# Designing a nanobody against an AraC/XylS-type domain

Our target is an HTH araC/xylS-type domain-containing protein from Bacillota.

The target sequence: MLGEAVYIIQNQYSENLTLDDVARQVFISPYYLSHLFREELGVTFLEYLTRIRMEEAKRLLCDRSLTILDISARVGYEDPSYFSKVFKKNTGVSPNQYRK

The starting nanobody, numbered sequentially along its chain: QVQLVESGGRLVQTGGSLRLSCAASGDISSILRTGWFRQAPGKEREFVAAIAVSDGGTYYADSVAGRFTISRDNAKNTVALQMNSLKPEDTAIYYCAALVRKSSTEFGHYWGQGTQVTVSS

The two are predicted to dock like this:
């Protein structure tokens, strides 16, 4: 069950993906899915989604032909300022500082 | 390749009961969960209930918990939804759906054609 949810997130993280969207695709209530993330992974759905997005953002930042705006959009953030705040919170540095 | 055929949708009065049935055929060994979704006019399709093949575990949307019961007949490869205490808000097209394993790492969905349930005031 959690494996199906993880599969969905890995293939859809770049979209406007919510807990409700994932729960619908794996045929359980949002309540049960939230419980599974907490009990089995020790994190919320949003925390897990953020990890996947930040891992991909790090890989994309190695491509200097991509702007911060491009990377933000590709990993699922409409607002690049918000993306930069989340990135800094998760890595300790801004996206521009990360790419050196 | 899974085929799903729903039956049992009809007009009922508020407070009434109705039983929907879903027959599965094809590659049924790939099915992980079978369930019901519904869609009212002008609204998004929403989860109703599901039952897991592996352990018979059941899952319900909050809006139907305590009123609807999902069950499975393994011998006939059918899943039923018993709907009690029906309300006008339960009016929708009800779809049977299956979550299937396509490979060790891939999952997919199959949908029935839908059956209309109408609950009159």

Every structure and effect here is a model's prediction, untested by experiment.

## 1. Positions 50 and 98

We begin with two changes to the nanobody: A to D at position 50, in CDR2, and A to W at position 98, in CDR3. Predicted binding is much weaker than for the starting design, our reference.

Originally, A50 rests against the target's F27 and A98 just grazes it. The mutant has no reliable pose. A charge beside that ring could be costly, as could a bulky tryptophan, but we cannot separate the two.

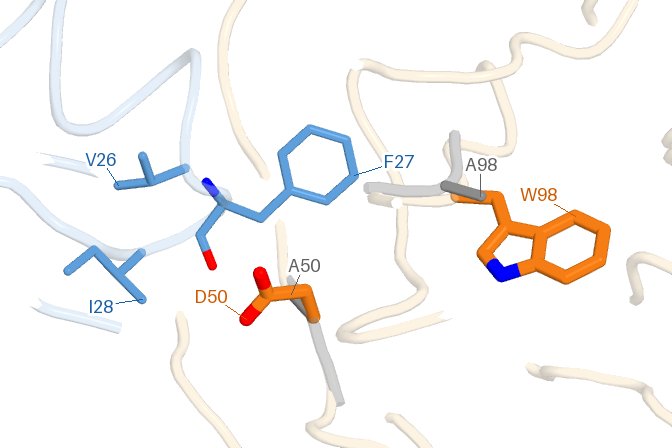
A to D at position 50 and A to W at position 98, overlaid on the reference pose near target V26, F27 and I28, with old side chains gray, new ones orange and target residues blue. Here and below, any dashes link polar atoms that lie close in one sampled model; the text goes by what most predictions agree on, which may be fewer bonds.

## 2. Positions 33 and 106

Next come R to V at position 33, in CDR1, and E to F at position 106, in CDR3. Predicted affinity decreases sharply.

The nanobody's R33 forms a salt bridge with target E4, hydrogen-bonds to the backbone of V26, and lies against M1 and F27. Our E106 touches target Y7. Valine cannot make arginine's polar bonds, a plausible cause, though the mutant cannot be placed confidently and the phenylalanine may contribute.

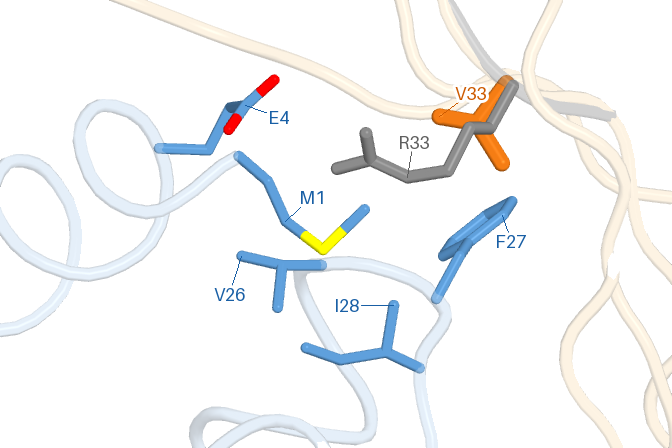
R to V at position 33, overlaid on the reference pose beside target M1, E4, V26, F27 and I28.

## 3. Position 99

Now take L to F at position 99, in CDR3. This time predicted binding is stronger.

Leucine contacts the target's V26 and F27; phenylalanine keeps both and reaches E4. Meanwhile, our R33 picks up target I28 as our F47 lets it go. The broader ring probably covers this patch more fully. This mutant becomes the reference.

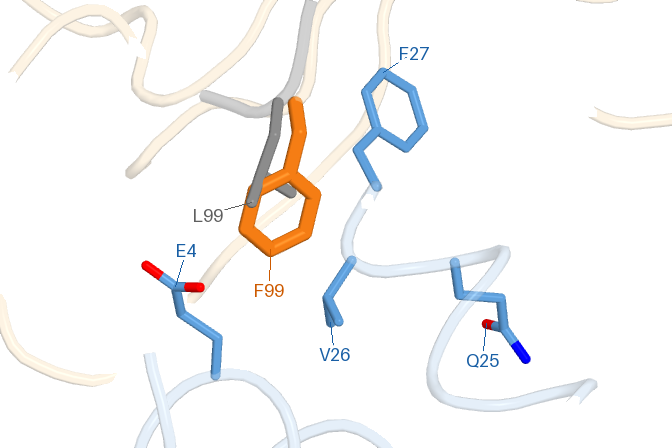
L to F at position 99, with target E4, Q25, V26 and F27.

## 4. Position 107

With F to Y at position 107, also in CDR3, predicted affinity is essentially unchanged.

Either ring sits against the target's E4 and Y7, and the added hydroxyl finds no new partner. We keep phenylalanine.

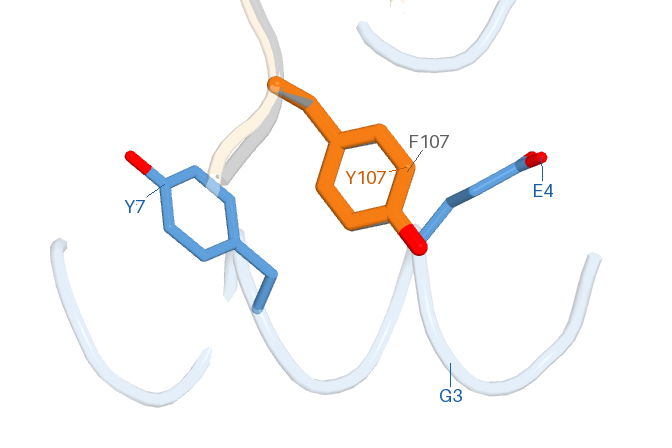
F to Y at position 107, beside target G3, E4 and Y7.

## 5. Position 35

What about G to D at position 35, in CDR1? Predicted binding becomes far weaker.

Glycine only brushes the target's F27, and with aspartate the model finds no convincing arrangement. Perhaps the lack of a side chain leaves room for the ring, where aspartate adds both bulk and charge. Glycine stays.

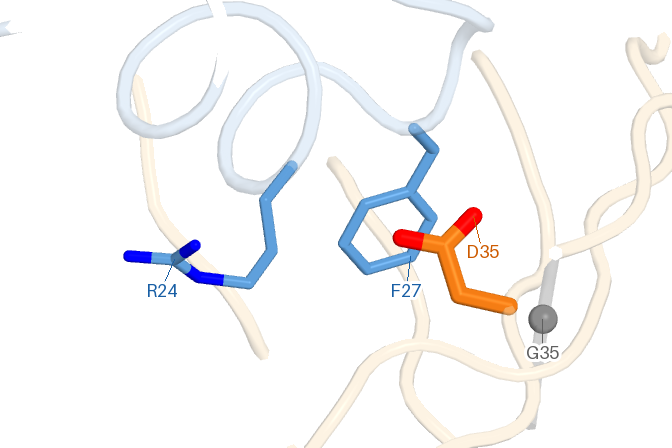
G to D at position 35, overlaid on the reference pose near target R24 and F27.

## 6. Position 97

Here we have A to P at position 97, at the base of CDR3, and predicted affinity decreases steeply.

Both residues touch the target's F27, so the contacts don't explain the loss. Proline restricts the backbone and lacks an amide hydrogen, which may disturb the strand leading into the loop.

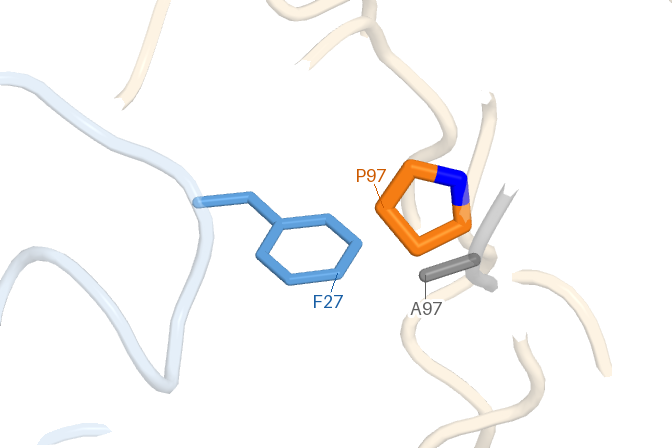
A to P at position 97, next to target F27.

## 7. Positions 33 and 35

This mutant combines R to I at position 33 with G to I at position 35. Its predicted binding is much weaker.

No dependable pose emerges. Isoleucine at 33 cannot reproduce arginine's bonds to target E4 and V26, while at 35 it may crowd target F27. Either could be enough.

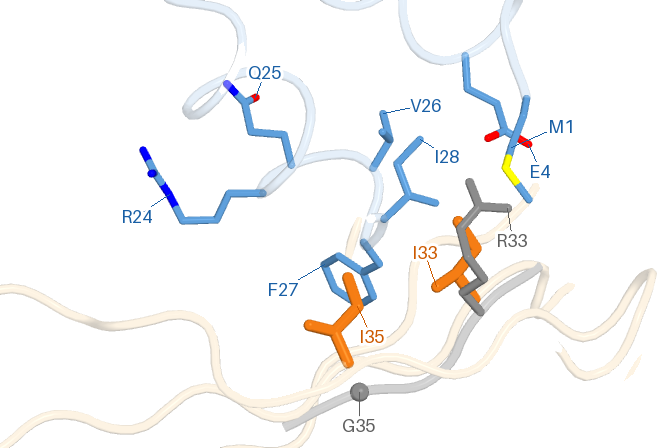
R to I at position 33 and G to I at position 35, overlaid on the reference pose with target M1, E4 and R24 through I28.

## 8. Positions 59 and 99

Consider Y to D at position 59, in CDR2, together with F to R at position 99. We see a large decrease in predicted affinity.

In the reference, Y59 lies against target I28 and Y32, and F99 against target E4, V26 and F27. The mutant's placement is uncertain. Both changes trade a ring for a charge on largely nonpolar surface, and any attraction between arginine and E4 apparently cannot compensate.

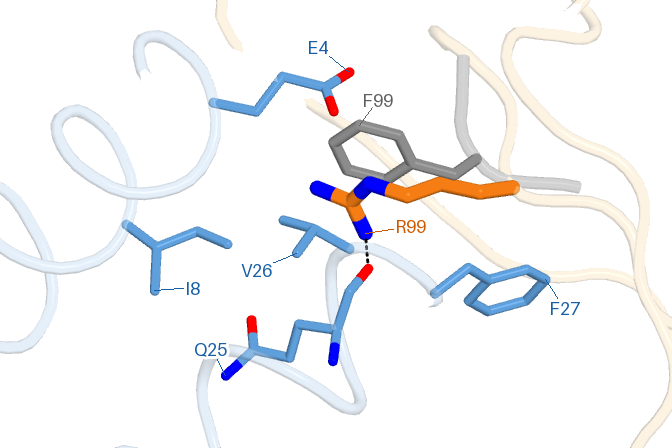
F to R at position 99, among target E4, I8, Q25, V26 and F27.

## 9. Position 59

Now for Y to F at position 59, on its own. Predicted affinity increases.

The ring holds on to target I28 and Y32 and also meets M1, a contact tyrosine made in the starting design but lacks in the reference. Dropping the hydroxyl may let it settle better among these nonpolar neighbors. We carry F59 forward in the new reference.

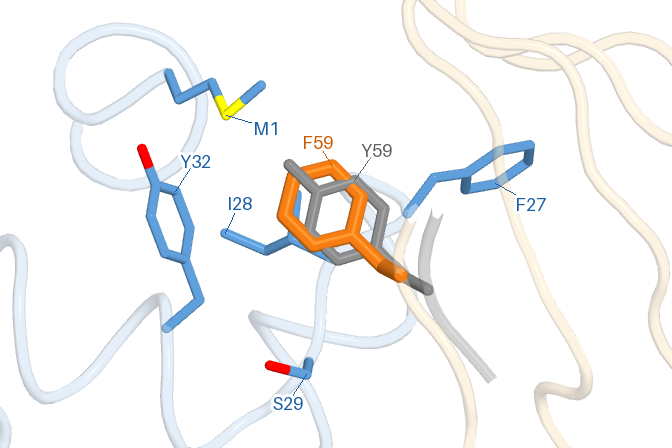
Y to F at position 59, with target M1, F27, I28, S29 and Y32.

## 10. Position 50

A to I at position 50 makes predicted binding far weaker.

Isoleucine touches target I28 as well as F27, but look at its neighbors. Our F47 loses target F27, and our F59 shifts from target M1 and I28 toward S29 and P30. Our R33 gains a hydrogen bond to the target's F27 backbone, yet the larger side chain seems to push the surrounding rings out of place. New contacts need not mean a better fit.

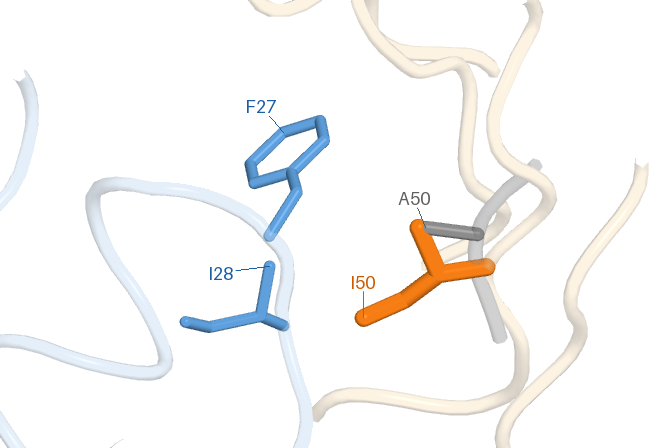
A to I at position 50, beside target F27 and I28.

## 11. Position 107

We return to F to Y at position 107, now with F59 present. Predicted binding stays about the same.

Once again, both rings contact target E4 and Y7, so the hydroxyl appears merely tolerated. The reference stands.

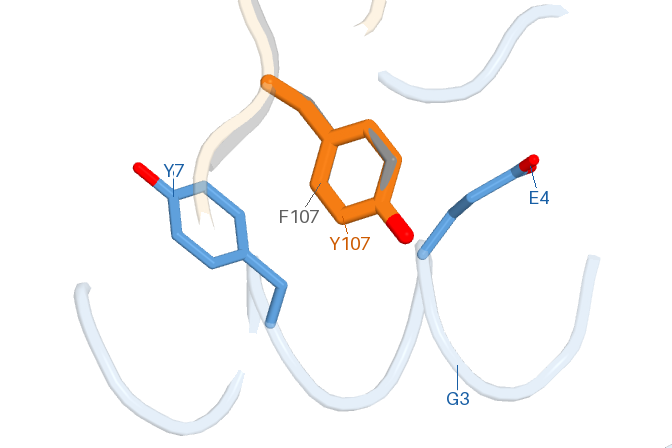
F to Y at position 107, near target G3, E4 and Y7.

## 12. Position 99

For F to P at position 99, predicted affinity decreases drastically.

In the current reference, phenylalanine spans target E4, Q25, V26 and F27. Proline yields no trustworthy pose, presumably because it removes that broad surface and constrains CDR3 as well.

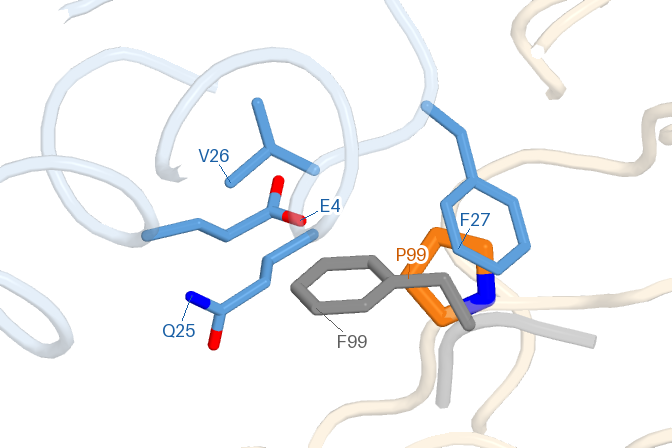
F to P at position 99, facing target E4, Q25, V26 and F27.

## 13. Position 106

E to S at position 106 leaves predicted affinity about where it was.

Serine touches target Y7 just as glutamate does, suggesting that neither length nor charge matters much here. The reference keeps glutamate.

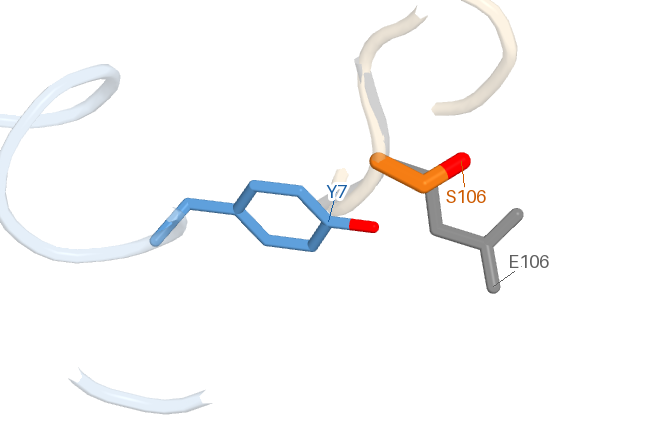
E to S at position 106, next to target Y7.

## 14. Positions 99 and 109

Two CDR3 changes come together here: F to L at position 99 and H to R at position 109. Predicted binding is weaker.

Leucine gives up target Q25 while retaining E4, V26 and F27. Arginine preserves histidine's hydrogen bond to the target's Q25 backbone and its packing with Q25 and F27, and our F107 gains target G3. Undoing the earlier gain at 99 could explain the decline, but arginine's own effect is unresolved. We keep neither change.

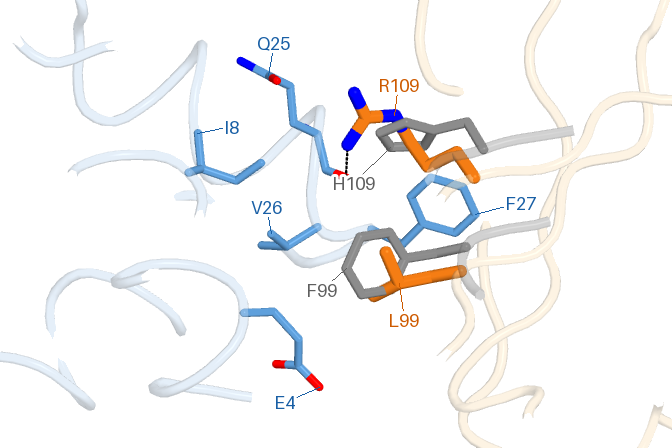
F to L at position 99 and H to R at position 109, with target E4, I8, Q25, V26 and F27.

## 15. Positions 57 and 106

Pair G to M at position 57, in CDR2, with E to G at position 106, and predicted affinity increases.

Glycine at 57 has no consistent partner, whereas methionine reaches target Y32. At 106, glycine all but loses contact with target Y7. Flexible methionine suits an aromatic neighbor, and glycine might relax CDR3, but neither is tested alone. Both enter the new reference.

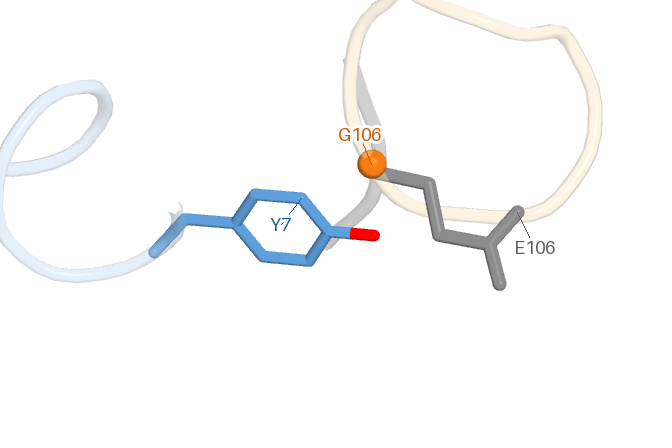
E to G at position 106, near target Y7.

## 16. Position 33

With R to S at position 33 alone, predicted binding is very much weaker.

Serine is too short to replace arginine's salt bridge to target E4, its hydrogen bond to the V26 backbone, and its packing along M1, F27 and I28. The model cannot settle on a pose. Because this change stands alone, it is our clearest evidence that arginine matters.

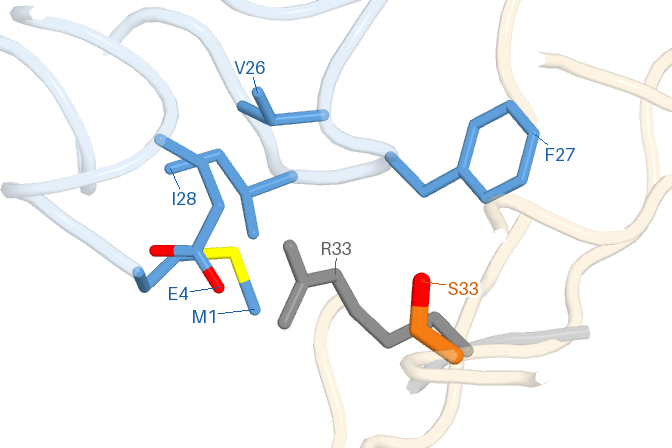
R to S at position 33, overlaid on the reference pose beside target M1, E4, V26, F27 and I28.

## What this target wants

Our best design is mutant 15, carrying M57, F59, F99 and G106. Its predicted binding is much stronger than the starting nanobody's, with moderate confidence in the modelled interface.

Its sequence: QVQLVESGGRLVQTGGSLRLSCAASGDISSILRTGWFRQAPGKEREFVAAIAVSDGMTFYADSVAGRFTISRDNAKNTVALQMNSLKPEDTAIYYCAAFVRKSSTGFGHYWGQGTQVTVSS

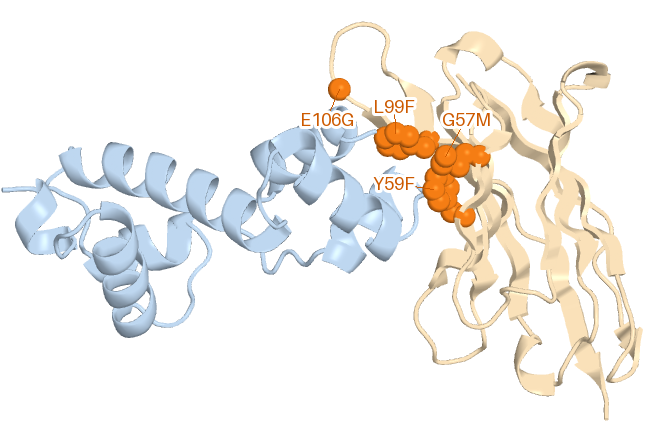
The final complex, with the target pale blue, the nanobody pale orange and side chains that differ from the start as orange spheres.

The predictions favor a close fit around the target's F27. The nanobody surrounds it with framework F37 and F47, neither varied here, and with small residues at 35, 50 and 97. Arginine at 33 appears to anchor the site through target E4 and the V26 backbone, while our H109 bonds to the target's Q25 backbone.

They also favor phenylalanine at 99, covering target E4 and Q25 through F27, and at 59, against target M1, I28 and Y32. Methionine at 57, beside target Y32, is favored together with glycine at 106. Near target Y7, position 107 accepts phenylalanine or tyrosine, and 106 can do without its charge.

What the predictions argue against is losing R33, adding bulk or charge at 35 or 50, putting proline at 97 or 99, and swapping the rings at 59 and 99 together for charged side chains.